The target is a STAS/SEC14 domain-containing protein from an uncultured Sphingomonas species, and the binder is a nanobody.

Target sequence: MPAAQDQPSFHFDVDVDLGVLCVTLRGFWTLETVERYTAALLAHAAVRASDPPLQGVLTDLRAAHLHRATVERALAEFHRRHAPRIARLAVVVRSSLEAEQAFRISVAEETRSFATVEAALQWLA

Starting nanobody: QVQLVETGGGSVQAGDSLTLSCAASERLSDLFRIGWYRQVPGKEREPVAALTIVVDKTNYADSVEGRFTISRDNAKNTMYLRMSSLKPEDTAVYYCAAKEGFLGSSEYDYWGQGTQVTVSS

Structure prediction before any mutation:
């Protein structure tokens, strides 16, 4: 059995005071993981339809493994087809490889990478 | 564990000012957010003001915007709530609260014991 932190998973949390959606990704993703994740994103967006607009999105990738090409393409296709315009996306990464992959997936107007959640929040604020 | 102690509560007349203090047992810079809630008997606790430390951002409830100001003194590990133009509707027990990290629990992690503010007509 893989270690618990290697199991593919995701979590959403909204900080209402900052207006930031925090997305945490973990583990080694498969196409099944992408299907669960994208369904959850659409459900979350539907729940938020009457809520105030978000200032930005923070995606914490530090516990995720670099995605395989098939997973990267599936995520990129989902965002192109379904993502509303997002002004700012901050990605928190451990290396430039994860940052470059995140940039290929992103459809936000501005996407920047950071080593820490603190720096990402400072940019989004 | 973070300990929070509120002081400065009391009885005042409508239109008066009052400043509440919240002393923390650790450095404020080690916290993510610190803020004030209040509770009227028979009602749920409601947010009043918050300071998100890492980005130095304040938020206020609509009912207190323009009248209350949150601030801090890092050397004293103390947050303040300056309340001006007080109204009888501001009568409540005021609680200081702290959240240690951005992720994790969705609510504040530590709470003080509360201090009573009473505003008479």

The site spans target strands (H11, D13, D15, C22, V23, T24, R26, L58, D60), helical residues (V117, E118, L121, Q122) and loops (D17, L18, A125), mixing acidic and hydrophobic surfaces. Numbering runs sequentially along each chain, without an antibody scheme, and every swap is in the binder. All structures and binding outcomes here come from computation, not experiment.

## Candidate 1: position 33

What does R33Y do in CDR1? It is predicted to weaken binding. Arginine forms salt bridges with target D15 and D17, whereas the tyrosine variant has no reliable placement, plausibly because the positive charge is gone. The starting design remains the running best.

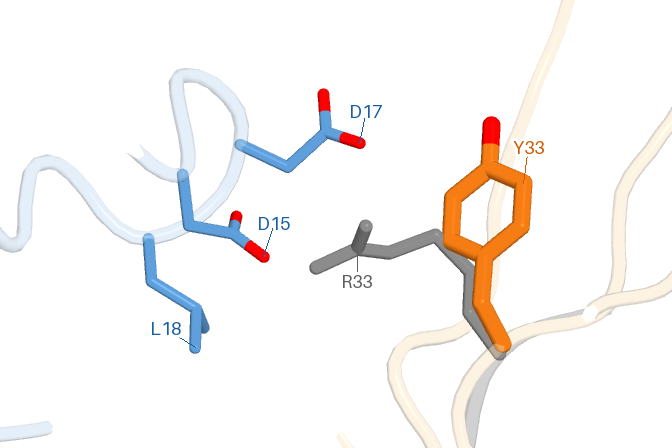
R33Y overlaid on the earlier pose near target D15 and D17, with the old side chain gray, the new one orange and target residues blue. Only one of the repeated predictions is pictured each time, with dashes for its possible hydrogen bonds; a bond that most other predictions lack is treated as absent in the text.

## Candidate 2: a CDR3 pair

How about F102W+L103P? The modelled interaction gets much stronger, making this the running best. Tryptophan keeps phenylalanine's contacts with target D15, C22, V117 and L121 and adds L18, while proline replaces leucine against target C22. A broader ring and a stiffer loop may both contribute.

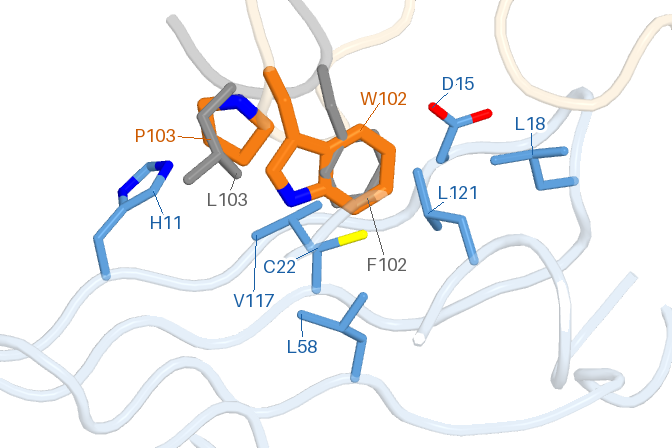
F102W+L103P beside target L18, C22, V117 and L121.

## Candidate 3: lysine at 33

Does the conservative swap R33K matter? It is predicted to improve binding and carries forward. Lysine retains the salt bridges to target D15 and D17, supporting the idea that charge matters here. Binder K57 now meets target L18, and binder W102 trades contact with target V117 for packing and a hydrogen bond with target D13.

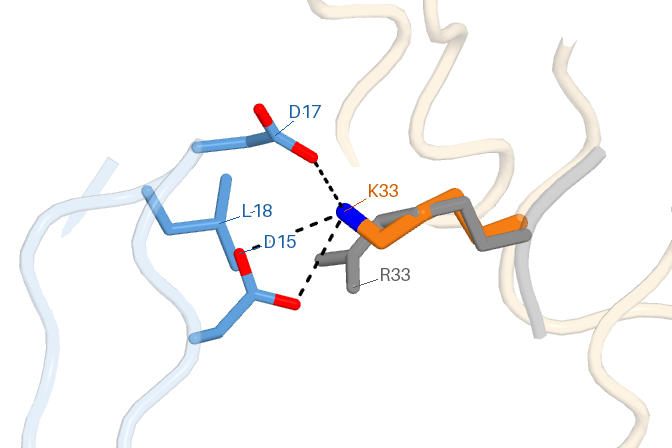
R33K with target D15, D17 and L18.

## Candidate 4: positions 59 and 104

What comes of N59L+G104R? The pair is predicted to impair binding severely, and no dependable pose emerges. In the running best, N59 hydrogen-bonds to the backbone of target D17, and G104's backbone bonds to target D13. Leucine lacks the polar group, and arginine may crowd the loop.

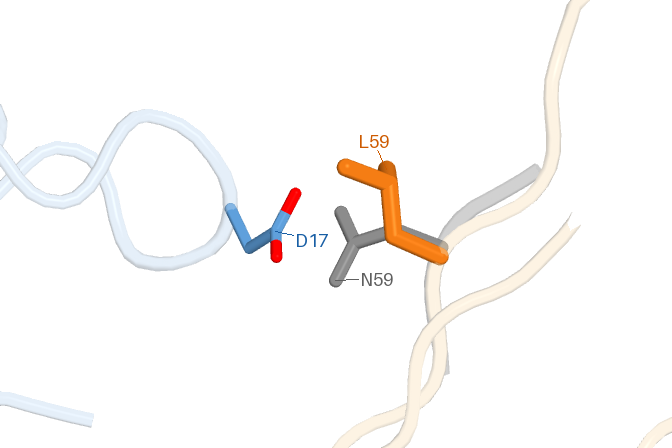
N59L next to target D17.

## Candidate 5: across the CDRs

How does F32L+K33L+N59L+G104N fare? The modelled interaction gets far weaker, with the nanobody's position uncertain. The original residues touch target L121, D15, D17 and D13. Losing lysine's charge is a likely cost, though the swaps cannot be judged separately.

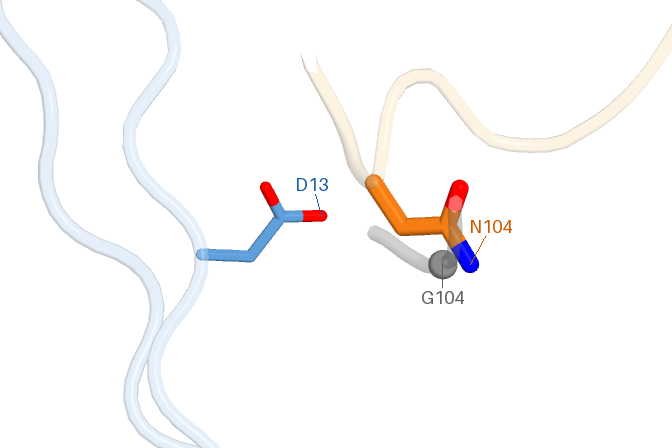
G104N overlaid on the earlier pose beside target D13.

## Candidate 6: position 105

What does S105K bring to CDR3? Predicted binding stays about level, so the swap is not kept. Like serine, lysine only grazes target D13 and forms no salt bridge. Some packing elsewhere lapses, including binder F32 against target L121.

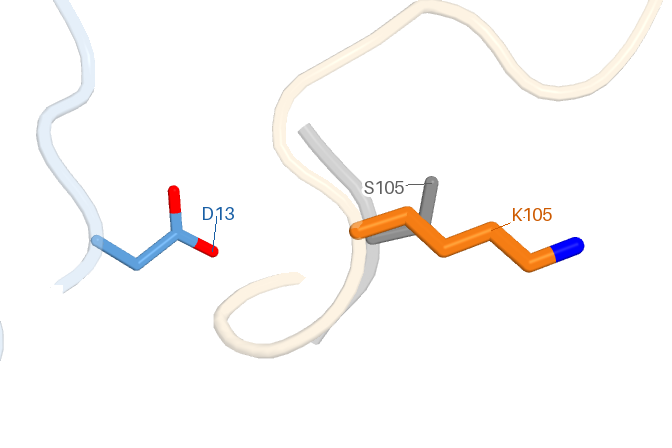
S105K near target D13.

## Candidate 7: position 55

What happens with V55W in CDR2? It is predicted to weaken binding sharply. Valine nestles against target L121, Q122 and A125, but the tryptophan variant cannot be placed reliably. The ring is probably too large for this spot.

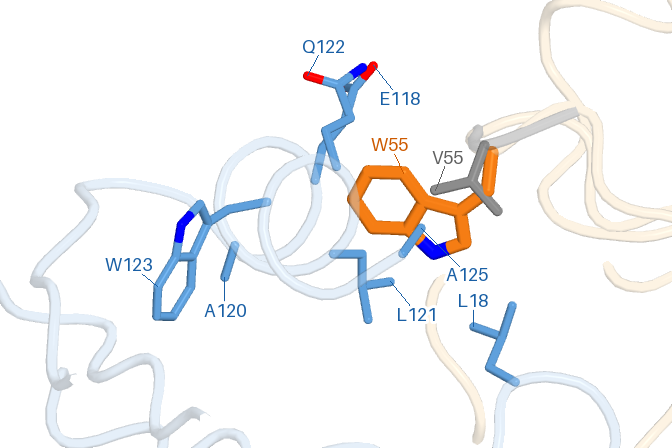
V55W overlaid on the earlier pose near target L121, Q122 and A125.

## Candidate 8: position 54

And V54H, next door? The modelled interaction gets much weaker. Histidine keeps contact with target E118 and gains a backbone hydrogen bond to target Q122, so local contacts don't explain the drop. The cost may lie in CDR3, where W102 loses target D13 and P103 loses target V117.

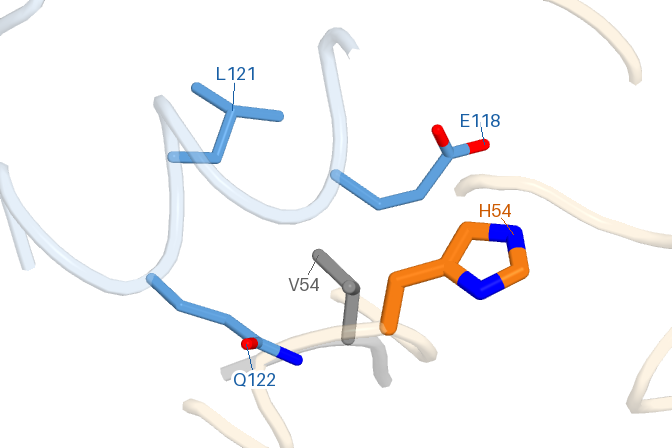
V54H with target E118, L121 and Q122.

## Candidate 9: positions 32, 52, 105 and 106

Where does F32P+T52I+S105Y+S106V lead? It is predicted to impair binding heavily, leaving no trustworthy pose. Beforehand, binder F32 rests on target L121, binder T52 on target L18, and both serines skim target D13. Proline may distort CDR1, or the added bulk may fit poorly.

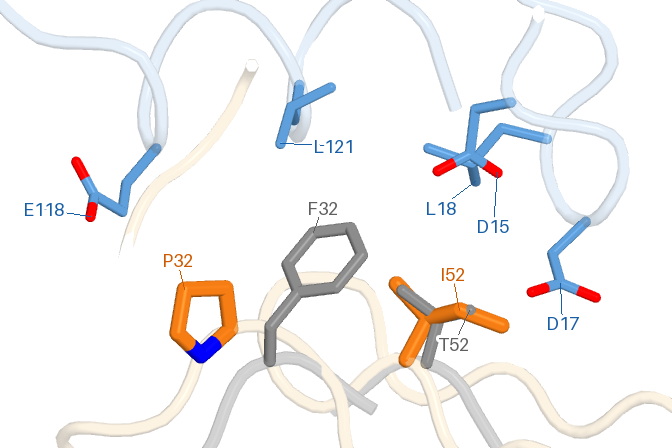
F32P+T52I near target L18 and L121.

## Candidate 10: CDR1 and CDR3

What is the effect of K33R+G101L+W102F+P103L? The modelled interaction gets far weaker, and its geometry is unresolved. This undoes the retained swaps, removing tryptophan's hydrogen bond to target D13 and proline's rigidity. Leucine at 101, where glycine has no lasting contact, may add its own penalty.

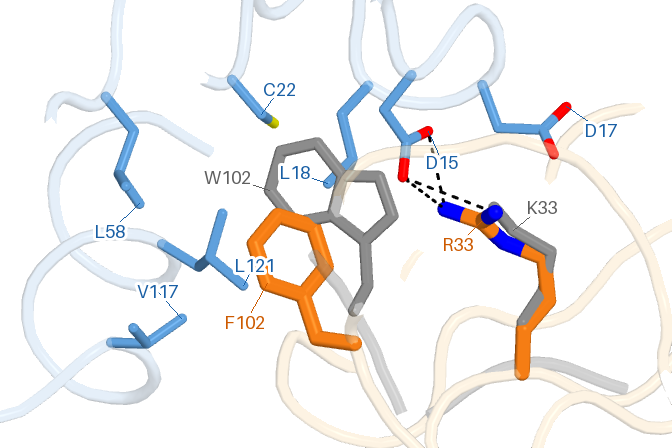
K33R+W102F with target D15, D17, C22 and L121.

## Candidate 11: positions 104 and 106

What does G104R+S106G change? It is predicted to weaken binding greatly. Glycine's backbone hydrogen bond to target D13 disappears, and arginine merely brushes target H11 and D13. Position 106 stays marginal, while binder W102 also loses target D13. The loop may need glycine at 104 to approach closely.

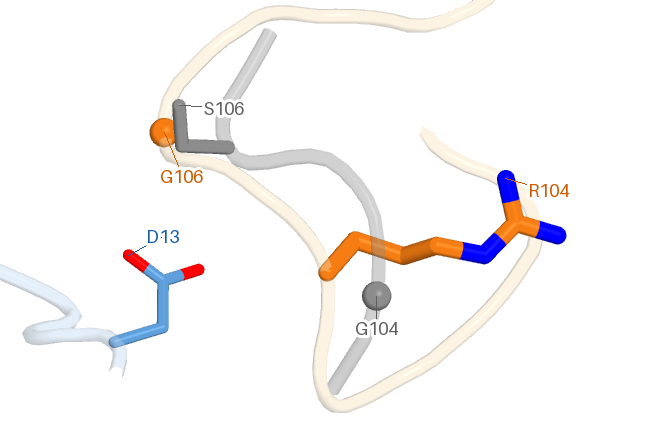
G104R+S106G beside target D13.

## Candidate 12: CDR2 and position 102

How does T52V+V55L+N59R+W102K compare? The modelled interaction gets much weaker. Binder V52 still meets target L18 and R59 gains a salt bridge to target D17, but binder L55 loses target A125. Lysine at 102 gives up tryptophan's packing and sits near the positive target R62, which may outweigh the gains.

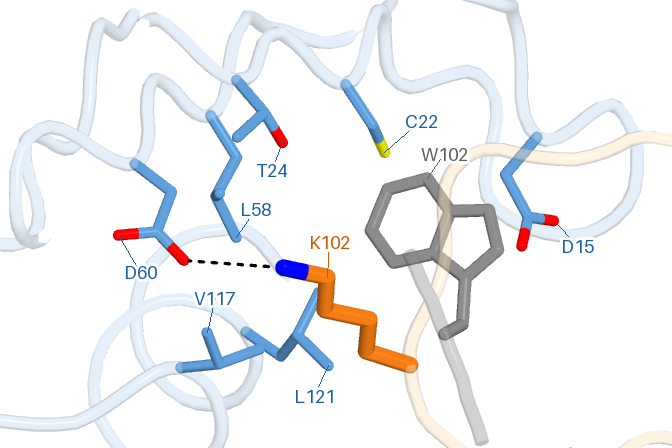
W102K among target C22, L58, D60 and V117.

## Candidate 13: positions 59, 102 and 103

What about N59F+W102R+P103G? These swaps are predicted to impair binding severely, with no convincing arrangement of the complex. They remove asparagine's hydrogen bond to target D17 and the rings covering target C22. Glycine may also loosen CDR3.

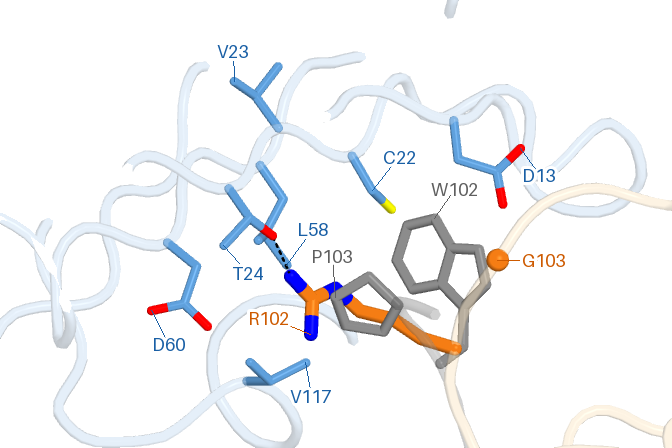
W102R+P103G near target D13, C22 and V117.

## Candidate 14: positions 32, 105 and 108

What follows from F32Y+S105A+Y108K? The set is predicted to strengthen binding and becomes the running best. Binder Y32 exchanges packing on target L121 for contact and a hydrogen bond with target D15, a natural partner for its hydroxyl. A105's backbone bonds to target H11, while binder position 108 still has no stable contact.

The pose also shifts, taking binder W102 from target D13 and D15 toward L58 and D60. No single swap can claim the gain.

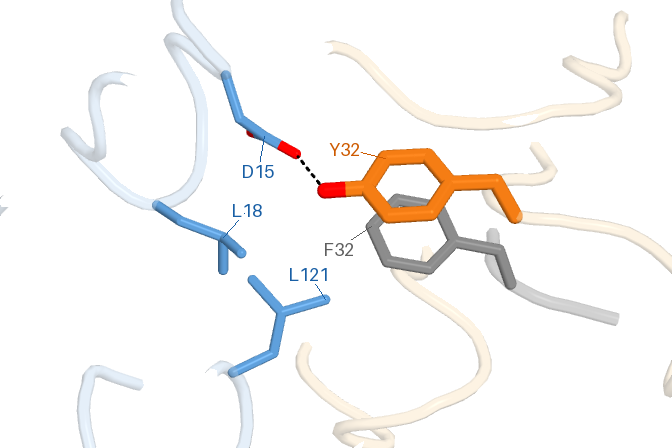
F32Y with target D15, L18 and L121.

## Candidate 15: position 101

Does G101T make a difference? Predicted binding is essentially unchanged, and the running best stands. Neither residue holds a target contact. Binder T52 and K57 lose target L18, and binder P103 loses a backbone hydrogen bond with target D13, at no evident cost.

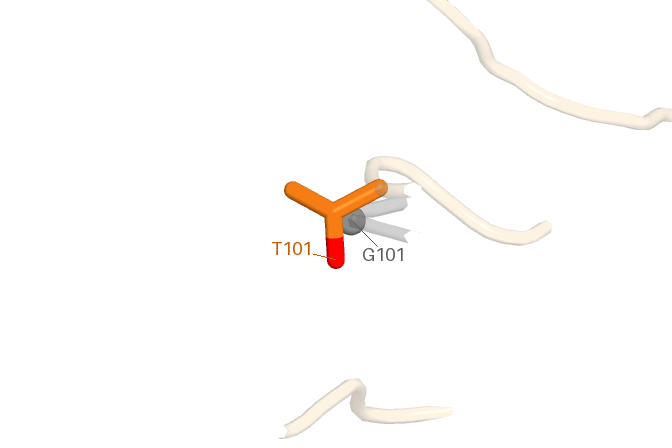
G101T, with no target residue close enough to draw.

## Candidate 16: CDR2 and CDR3

How does A50V+V54L+W102R+G104D turn out? The modelled interaction gets far weaker. Binder V50 packs more fully against target D17, but binder L54 loses target L121 and Q122. Arginine abandons tryptophan's patch and approaches target R62, while aspartate forfeits glycine's backbone bond to target T24. Lost packing and charge repulsion probably both contribute.

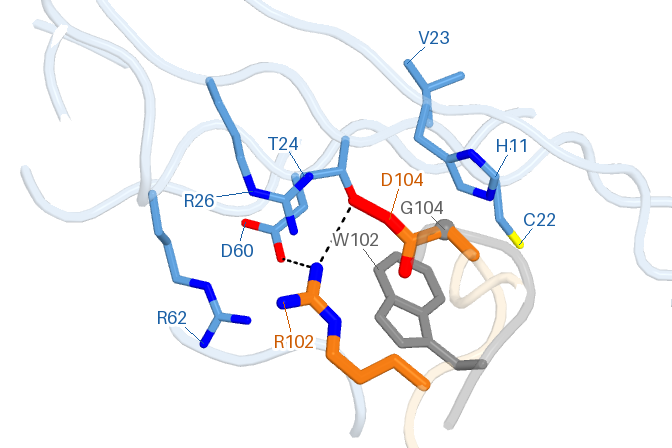
W102R+G104D near target T24, D60 and R62.

## Candidate 17: polar and charged swaps

What does V54T+E100K+G101T+S106E do? It is predicted to improve binding and takes over as the running best. Threonine, similar to valine in shape, preserves position 54's contacts with target E118, L121 and Q122. Binder E106 leans on target H11, which serine only grazed, while positions 100 and 101 remain without steady partners.

Binder P103 and A105 lose backbone bonds to target D13 and H11, respectively, but binder E107 no longer sits near the like-charged target D13. That relief may help, though the cause is not isolated.

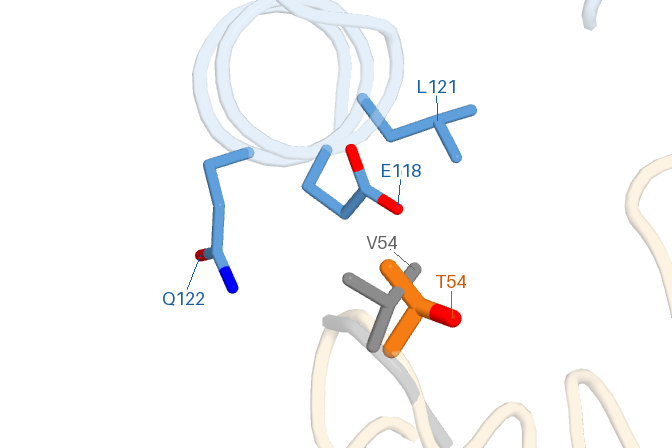
V54T against target E118, L121 and Q122.

## Candidate 18: positions 55 and 105

What results from V55F+A105I? The pair is predicted to weaken binding substantially. Phenylalanine keeps target L121 and Q122 but loses L18 and A125, and isoleucine makes only glancing contacts. Binder T52 and T54 also lose contacts, suggesting that the ring displaces CDR2.

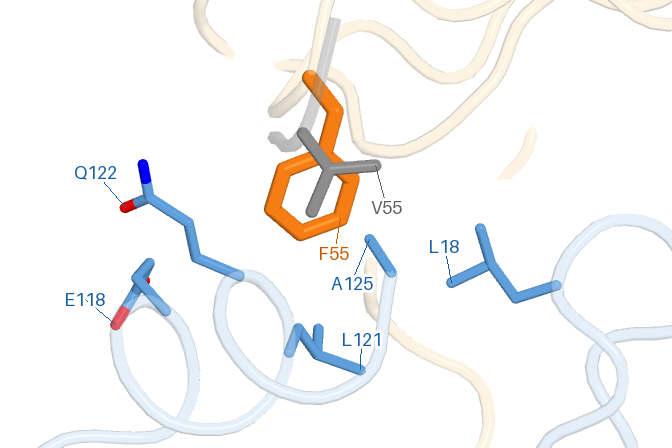
V55F with target L18, L121, Q122 and A125.

## What the target wants

Candidate 17 is the overall best, with a confidently modelled interface and much stronger predicted binding than the start.

Its sequence: QVQLVETGGGSVQAGDSLTLSCAASERLSDLYKIGWYRQVPGKEREPVAALTITVDKTNYADSVEGRFTISRDNAKNTMYLRMSSLKPEDTAVYYCAAKKTWPGAEEKDYWGQGTQVTVSS

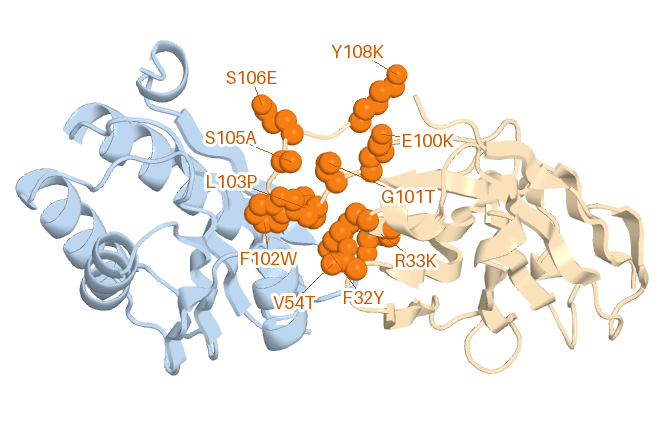
The final complex, with the target pale blue, the binder pale orange and side chains that differ from the start as orange spheres.

The predictions favor positive and polar partners for target D15 and D17. In the binder, K33 supplies salt bridges, while Y32 and N59 add hydrogen bonds. Around target L18 and the helix, they favor compact, branched side chains: binder T52, T54 and V55.

In CDR3, they favor tryptophan at 102 over target C22, L58, D60 and V117, followed by proline and glycine, whose backbones bond to target H11 and T24. Binder E106 adds contact with target H11, and binder positions 101 and 105 tolerate some variation.

The changes to avoid, by these predictions, are removing the charge at 33, enlarging 54 or 55, putting a positive side chain at 102 near target R62, and replacing G104. The last two lessons rest on combined swaps and are less certain.